# Designing a nanobody against Omp10

The target is the outer membrane lipoprotein Omp10 from Rhizobiaceae.

Target sequence: MKIKTSILLLATAAALSACQSSPGPRPLPTIASAPTVDGTWSDPNGLISTFSAGKFDTRTTDGSNAILASGTYVTQPNGVVEISLFSNLKKTTSRVNCRLAGTSQLNCTADSGTQFSLARRG

Starting nanobody, numbered sequentially along the chain: QVQLQESGGGLVQPGGSLRLSCAASGFTLSDYYMSWVRQAPGEGREWVSSIISSDGSTYYADSVKGRFTIARDNVKNTLYLLMDSLKSDDTAVYYCARRSDFPFRSSWGQGTQVTVSS

Predicted structure:
Amino acid sequence: MKIKTSILLLATAAALSACQSSPGPRPLPTIASAPTVDGTWSDPNGLISTFSAGKFDTRTTDGSNAILASGTYVTQPNGVVEISLFSNLKKTTSRVNCRLAGTSQLNCTADSGTQFSLARRG
Amino acid sequence: QVQLQESGGGLVQPGGSLRLSCAASGFTLSDYYMSWVRQAPGEGREWVSSIISSDGSTYYADSVKGRFTIARDNVKNTLYLLMDSLKSDDTAVYYCARRSDFPFRSSWGQGTQVTVSS
Repeated sequence: MKIKTSILLLATAAALSACQSSPGPRPLPTIASAPTVDGTWSDPNGLISTFSAGKFDTRTTDGSNAILASGTYVTQPNGVVEISLFSNLKKTTSRVNCRLAGTSQLNCTADSGTQFSLARRG
Repeated sequence: QVQLQESGGGLVQPGGSLRLSCAASGFTLSDYYMSWVRQAPGEGREWVSSIISSDGSTYYADSVKGRFTIARDNVKNTLYLLMDSLKSDDTAVYYCARRSDFPFRSSWGQGTQVTVSS
């Protein structure tokens, strides 16, 4: 038993040399922070939409500062932003689904099937 | 087809009154934020007044508050601007505008000229 243990320890030293010959673990790719929908978004028609802390609203920029729509949002694991929207114009609730395109564009589909895009303002 | 047709503009003396109309077709006023916007010669567009047609909530620029009244008739599908105590600074082309909430869409009329002069 003692002789076998000494030989195995020498073989273990060779195994340590083999372990050192392995390339080290590949560094994980450096992943930039995933962009979020949070922030302020504009459309070409002069409305400003704000997403913050699961809450959403849309306001005019014409000087009235009127809230035209409000609601809540959740970001799904697949990256779809699901918006539950209350229209202050129609007094009804609807759903809008959006997806980031890069960091500065938000592509949306209303439950009517209408498609539109927002540009990040800030 | 969404159409907005303004009318009721003209030449008026200071202190006079006009009623502008905007006949809407292709949509129901009661679903929209409706606005009057004006543009004086050589200037940008200036928001004047708005209404949420469903509940009648009204908004006015400070420059017109107390002199102008926005109104709508959801049955006739028509927006109005009652302009009283007109001043030379009110001279402009007046546009009717429709705005949805989400998705954000705007439609504009061709405008009607208001000229306040003496």

All structures and binding effects here come from computation, not measurement.

## Binder position 33 and its neighbors

Problem 1. Does the binder mutation Tyr33Arg improve predicted complementarity with the target?

Solution. No, predicted binding worsens greatly. In CDR1, Tyr33 lies against target Thr60, Leu68 and Leu89 and hydrogen-bonds to Asp62 and Ser64. The arginine design cannot be placed reliably, perhaps because a flexible, charged chain cannot replace both ring and hydroxyl. The start remains the running best.

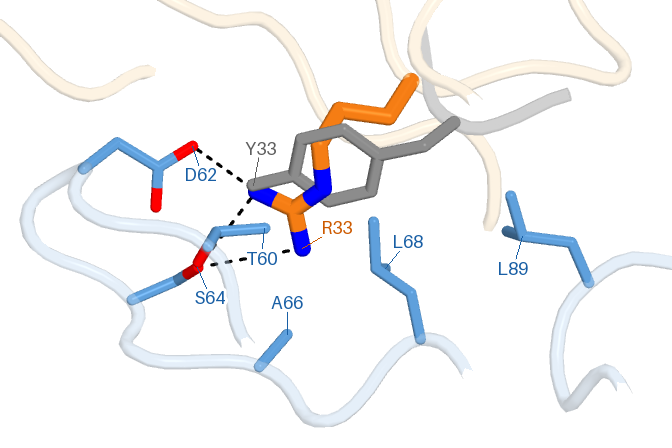
Tyr33Arg, with the old side chain gray, the new one orange and target residues, including Asp62, Ser64 and Leu68, blue. Here and below, any dashes link polar atoms that lie close in one sampled model; some don't hold up in repeat predictions, and the text doesn't count them.

Problem 2. How is predicted binding affected by Ser35Tyr with Asp101Arg?

Solution. Very negatively. Ser35 in CDR1 only grazes target Asp62, while Asp101 in CDR3 meets target Leu68 and Leu89 and hydrogen-bonds to Ser87. No dependable complex emerges for this design, so added bulk and reversed charge both remain possible causes.

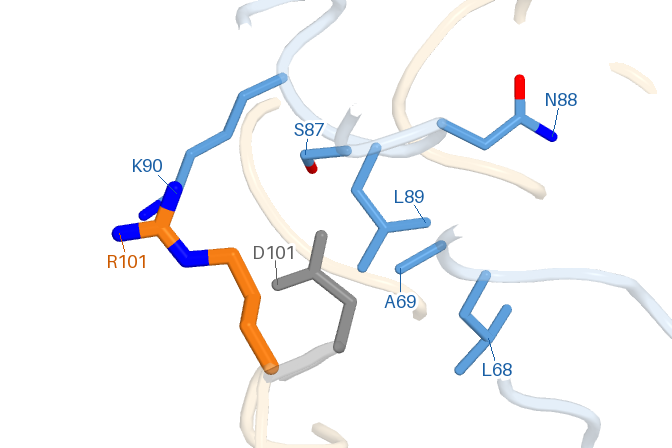
Asp101Arg overlaid on the earlier design's pose, near target Leu68, Ser87 and Leu89.

Problem 3. Does Ile52Leu with Ser106Ile represent an improvement in predicted binding?

Solution. Yes, an improvement, and this becomes the running best. CDR2 position 52 keeps its contact with target Leu89, and CDR3 position 106 still just brushes target Asn45. Binder Ser54 shifts its hydrogen bond from the backbone of target Leu89 to that of Asn88, and binder Asp55 loses its salt bridge to target Lys91. These contacts do not readily explain the gain.

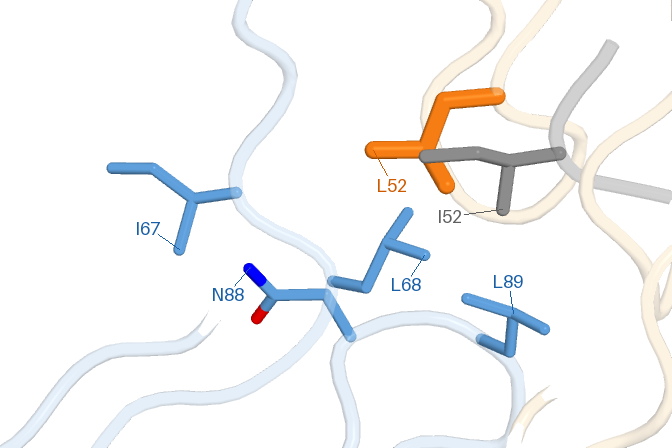
Ile52Leu beside target Asn88 and Leu89.

## CDR3 and the region around target Leu89

Problem 4. Up, down, or flat: predicted binding after Tyr32Phe and Asp101Arg?

Solution. Far down. CDR1 position 32 loses its contact with target Lys90. Arg101 rests against target Leu89 and Lys90 but lacks aspartate's hydrogen bond to Ser87. A positive charge beside lysine is plausibly unfavorable, although neither design containing Arg101 isolates it.

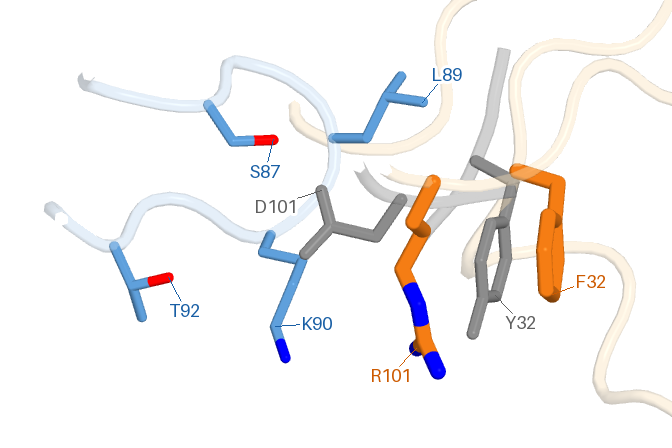
Asp101Arg and Tyr32Phe near target Ser87, Leu89 and Lys90.

Problem 5. Does Asp101Phe improve the modelled fit to the target?

Solution. No, predicted binding worsens. The ring reaches target Thr58, Ala69 and Leu85, giving up the Ser87 hydrogen bond and the Lys90 contact. Binder Phe104 loses target Leu68 and Ala69, suggesting that the two rings compete for one surface.

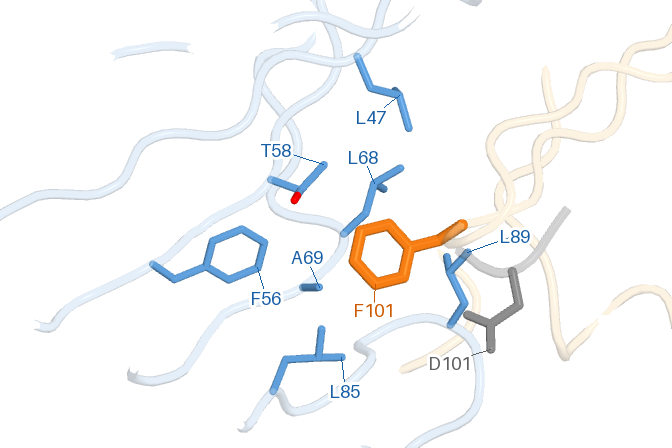
Asp101Phe near target Thr58, Ala69 and Leu85, with the old binder overlaid on the new pose.

Problem 6. How do Arg99Ile and Phe104Pro affect predicted binding?

Solution. Very negatively. In CDR3, Ile99 keeps arginine's contact with target Leu47, but its side chain cannot hydrogen-bond to the Asn45 backbone. Pro104 also touches target Leu47, but trades Leu68, Ala69 and Leu89 for Asp43, Phe116 and Leu118. The lost bond, the missing ring and proline's constrained backbone could all contribute.

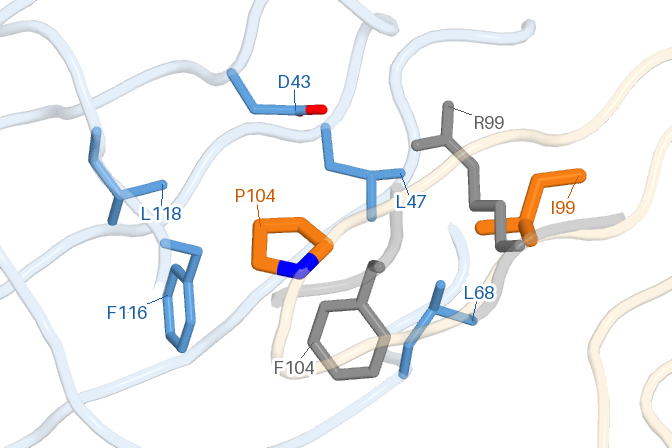
Phe104Pro and Arg99Ile near target Asp43, Leu47 and Phe116, with the old binder overlaid on the new pose.

Problem 7. Is Tyr32Ala with Leu52Ile an improvement in predicted binding?

Solution. Yes, and both mutations join Ile106 in the running best. Ala32 gives up target Lys90 and only skims Leu89. Ile52 still meets target Leu89, while binder Ser54 regains its bond to that residue's backbone and binder Asp55 its salt bridge to target Lys91. The restored CDR2 contacts may help, but neither mutation can take sole credit.

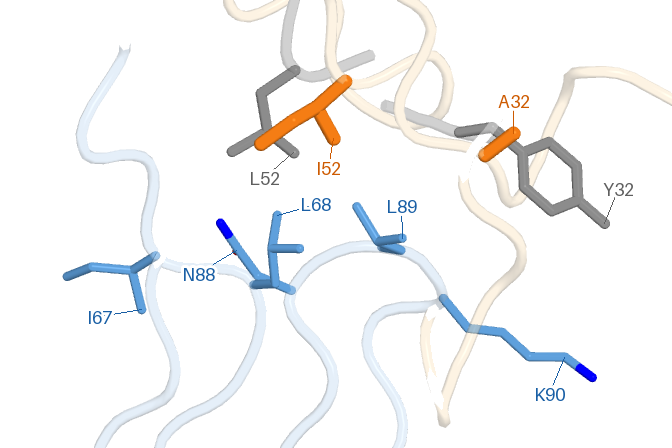
Leu52Ile and Tyr32Ala near target Asn88, Leu89 and Lys90.

Problem 8. Up, down, or flat: computed binding after Phe104Tyr?

Solution. Flat, so Phe104 stays. Tyrosine retains target Leu47, Thr58 and Leu68, though it loses Ala69 and Leu89. The shared aromatic ring probably does the useful work on this largely nonpolar patch, and the hydroxyl brings no evident benefit.

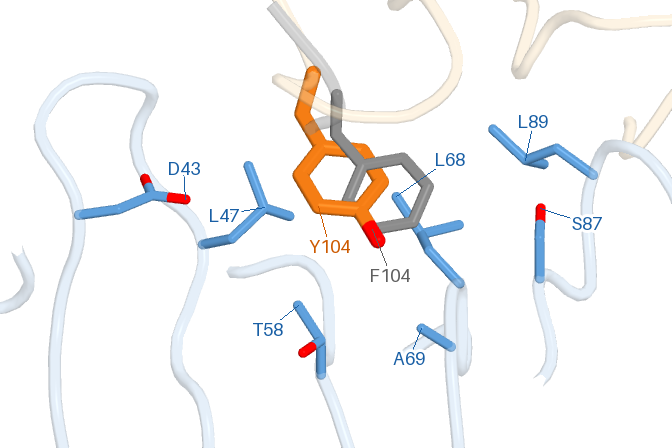
Phe104Tyr among target Leu47, Thr58 and Leu68.

## CDR3 opposite target Asn45 and Leu47

Problem 9. Do Arg105Leu and Ile106Ser improve predicted complementarity?

Solution. No, predicted binding worsens sharply. Both positions make only glancing contact with target Asn45 before and after, and position 105 loses faint contacts with target Thr114 and Gln115. That hardly explains so large a drop. An effect on the shape of CDR3 is one possibility.

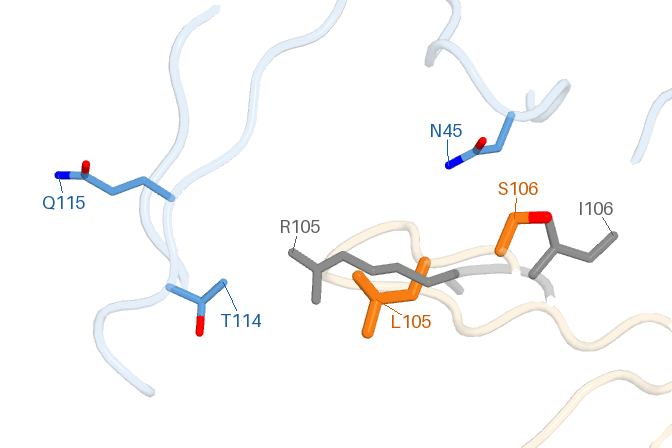
Arg105Leu and Ile106Ser near target Asn45, Thr114 and Gln115.

Problem 10. How is modelled binding affected by Arg99Trp with Asp101Val?

Solution. Very negatively. Trp99 spreads over target Leu47, Thr60 and Asp62, and Val101 meets target Leu68 and Leu89. However, the old hydrogen bonds to target Asn45 and Ser87 disappear, and binder Phe104 loses target Leu68, Ala69 and Leu89. The new packing apparently cannot repay those losses.

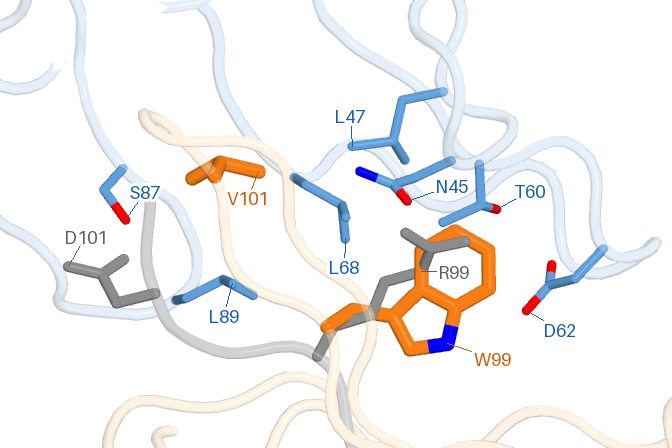
Arg99Trp and Asp101Val near target Asn45, Leu47 and Ser87.

Problem 11. Does Ala32Ser with Arg99Tyr represent an improvement in expected binding?

Solution. No; predicted binding is about the same, and neither mutation is kept. Ser32, like alanine, scarcely reaches target Leu89. Tyr99 preserves the hydrogen bond to the target's Asn45 backbone and lies against Asn45, Leu47 and Leu68. This suggests that donating a hydrogen bond matters more here than carrying a charge.

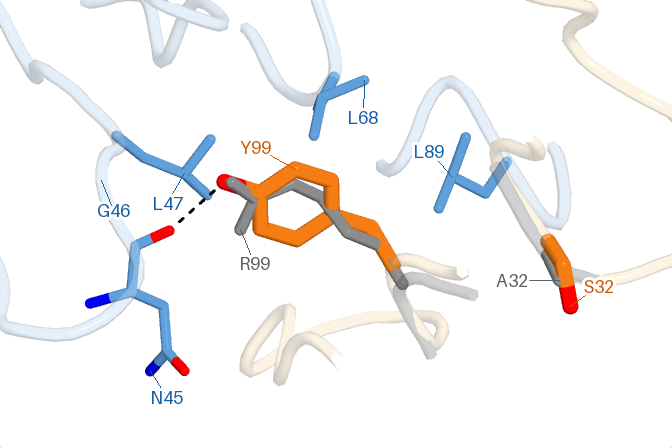
Arg99Tyr and Ala32Ser near target Asn45, Leu47 and Leu89.

Problem 12. Up, down, or flat: predicted binding after Asp101Asn and Phe104Val?

Solution. Down. Asn101 bonds to the target's Leu68 backbone instead of Ser87 and leaves Lys90. Val104 keeps target Leu47 and gains Asp43 and a backbone hydrogen bond to Asn45, but abandons Thr58, Leu68, Ala69 and Leu89. Losing the charge, the ring or both may be responsible.

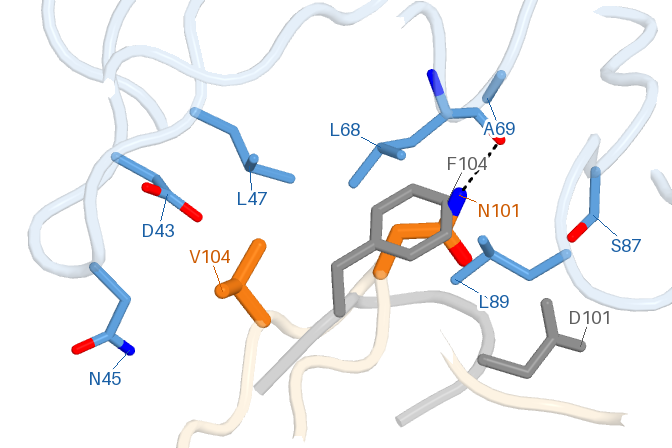
Phe104Val and Asp101Asn near target Asn45, Leu68 and Ser87.

## CDR1 and the target's loops

Problem 13. Do Ala32Tyr and Ile52Thr improve the modelled fit at the interface?

Solution. No, predicted binding becomes much worse. Tyr32 merely brushes target Lys90, and Thr52 lets go of target Leu89. Binder Ser54 and Asp55 lose their hydrogen bond and salt bridge too. Since earlier running bests carry Tyr32, the smaller, more polar threonine is the likelier cause, though it is not tested alone.

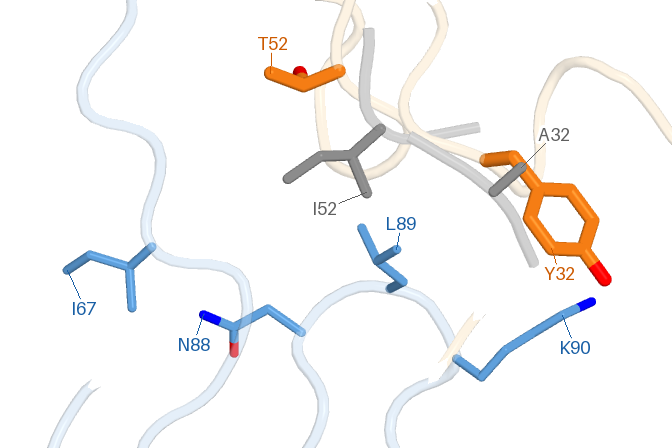
Ile52Thr and Ala32Tyr near target Leu89 and Lys90.

Problem 14. How do Tyr33Arg and Phe104Ala affect computed binding?

Solution. Very negatively. In the running best, both rings lean on target Leu68 and Leu89, and Tyr33 also bonds to target Asp62 and Ser64. Without them, the binder's placement is too uncertain to read contacts from. Tyr33Arg alone has a similar result in the starting design, so the cost of Phe104Ala is unknown.

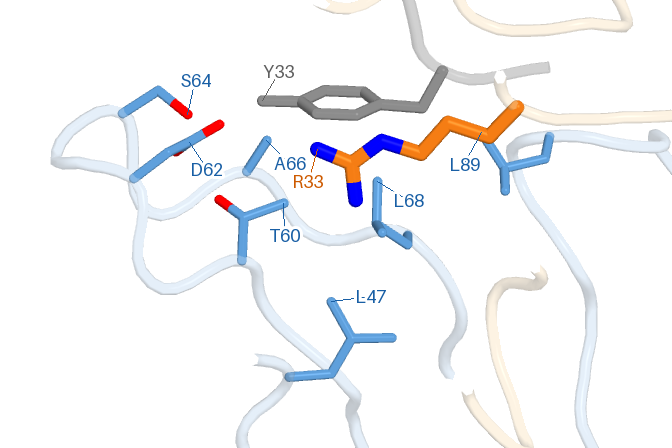
Tyr33Arg near target Thr60, Asp62, Ser64 and Leu68.

Problem 15. Is the Asp31Gln design an improvement in predicted binding?

Solution. No; it is neither clearly better nor worse, and Asp31 stays. Both side chains rest against target Lys90. Aspartate forms no salt bridge there, which may explain why a neutral amide serves about equally well.

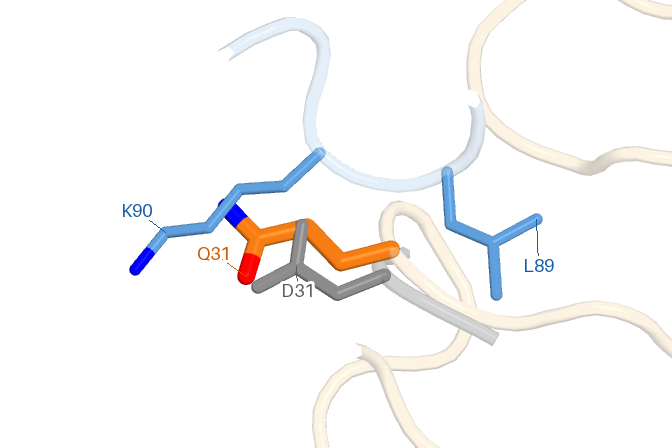
Asp31Gln beside target Leu89 and Lys90.

## CDR3 and CDR2 along the target's strands

Problem 16. Up, down, or flat: expected binding after Arg105Gly?

Solution. Flat, so Arg105 is retained. Arginine only skims target Asn45, Thr114 and Gln115, and glycine still grazes Asn45. This side chain seems dispensable, which points tentatively to Ile106Ser in Problem 9, although leucine at 105 could carry its own penalty.

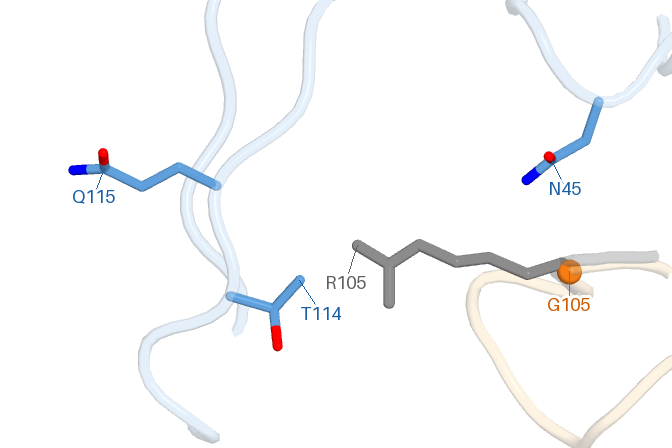
Arg105Gly near target Asn45, Thr114 and Gln115.

Problem 17. Does Phe102Leu improve predicted complementarity with the target?

Solution. Yes, predicted binding improves, making this the running best. In CDR3, Leu102 keeps target Leu85 but gives up Val96 and Phe116. Binder Asp101 swaps its hydrogen bond to target Ser87 for a salt bridge to Lys90, while binder Pro103 and Arg105 settle against target Phe116 and Asn45, respectively. The smaller hydrophobic side chain may let the whole loop seat better.

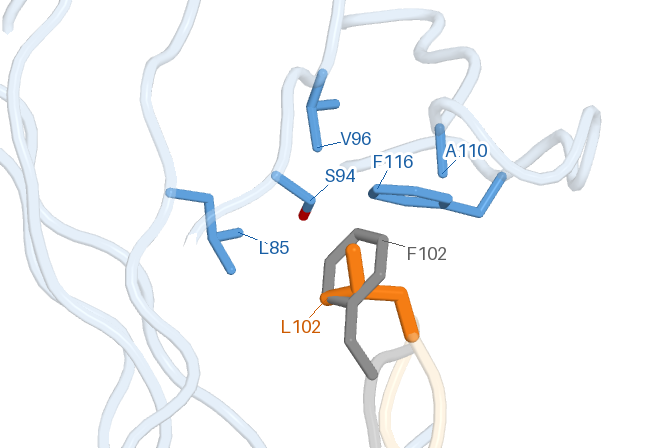
Phe102Leu among target Leu85, Val96 and Phe116.

Problem 18. How is predicted binding affected by Ile52Leu with Arg105Tyr?

Solution. Negatively. Leu52 adds target Asn88 to its Leu89 contact, but Tyr105 only brushes target Asn45 and Gln115. Binder Asp101 returns from its salt bridge with target Lys90 to bonding with Ser87, and binder Phe104 loses target Thr58. A shift in CDR3 may explain the decline, but the two mutations cannot be separated.

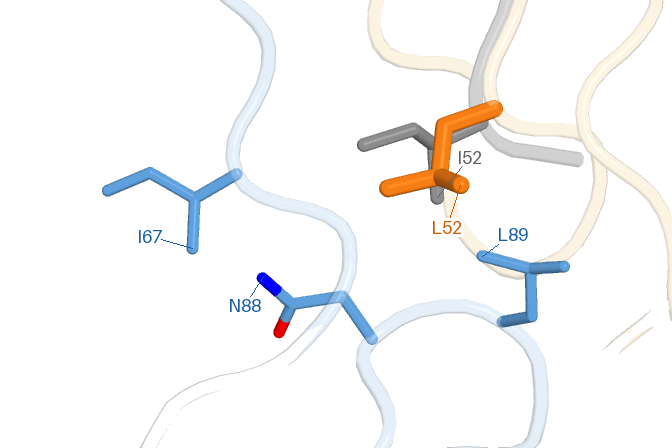
Ile52Leu beside target Ile67, Asn88 and Leu89.

Problem 19. Does Asp55Trp with Phe104Asn represent an improvement in modelled binding?

Solution. No, a regression. In CDR2, Trp55 contacts target Phe86, Asn88 and Lys91 and bonds to the Asn88 backbone, but forfeits the salt bridge. Asn104 replaces all the ring's packing with a backbone hydrogen bond to target Asn45, and binder Leu102 loses target Leu85. The new contacts probably fail to offset those lost.

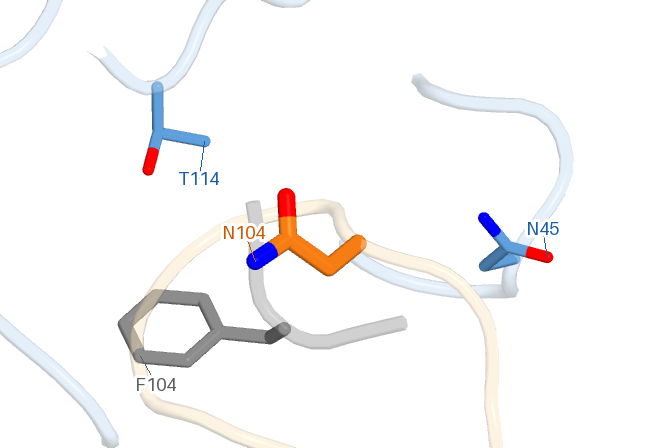
Phe104Asn near target Asn45 and Thr114, with the old binder overlaid on the new pose.

## The whole interface

The best design overall comes from Problem 17. It differs from the start by Tyr32Ala, Phe102Leu and Ser106Ile, has a confidently modelled interface, and is predicted to bind far better.

Final sequence: QVQLQESGGGLVQPGGSLRLSCAASGFTLSDAYMSWVRQAPGEGREWVSSIISSDGSTYYADSVKGRFTIARDNVKNTLYLLMDSLKSDDTAVYYCARRSDLPFRISWGQGTQVTVSS

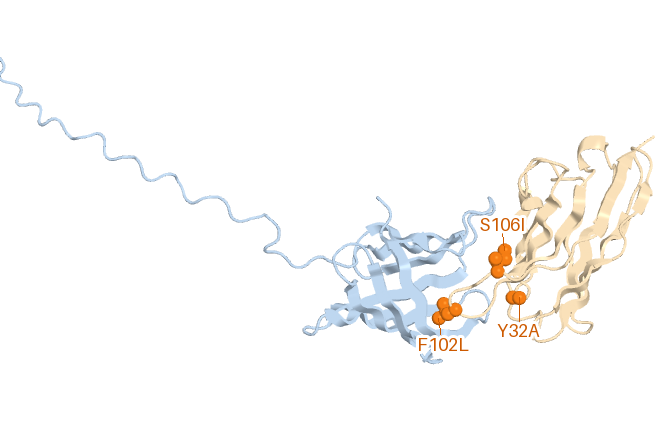
The final complex, with the target pale blue, the binder pale orange and side chains that differ from the start as orange spheres.

The predictions favor a binder that covers target Leu47, Leu68 and Leu89 with nonpolar surface: tyrosine at binder position 33, an aromatic ring at 104, and isoleucine or leucine at 52. Around these, they favor matched polar groups. Binder Tyr33 bonds to target Asp62 and Ser64, a donor such as arginine or tyrosine at 99 reaches the target's Asn45 backbone, and binder Asp55 and Asp101 pair with target Lys91 and Lys90.

On the binder, leucine is preferred to phenylalanine at 102. Ala32 and Ile106 are worth keeping, though their support comes only from paired mutations, while Gln31 and Gly105 are tolerated. The predictions disfavor arginine at 33 and phenylalanine at 101. With less certainty about the individual causes, they also disfavor the other replacements tried for Asp101, threonine at 52, a nonaromatic residue at 104, and trading the hydrogen bond at 99 for hydrophobic packing.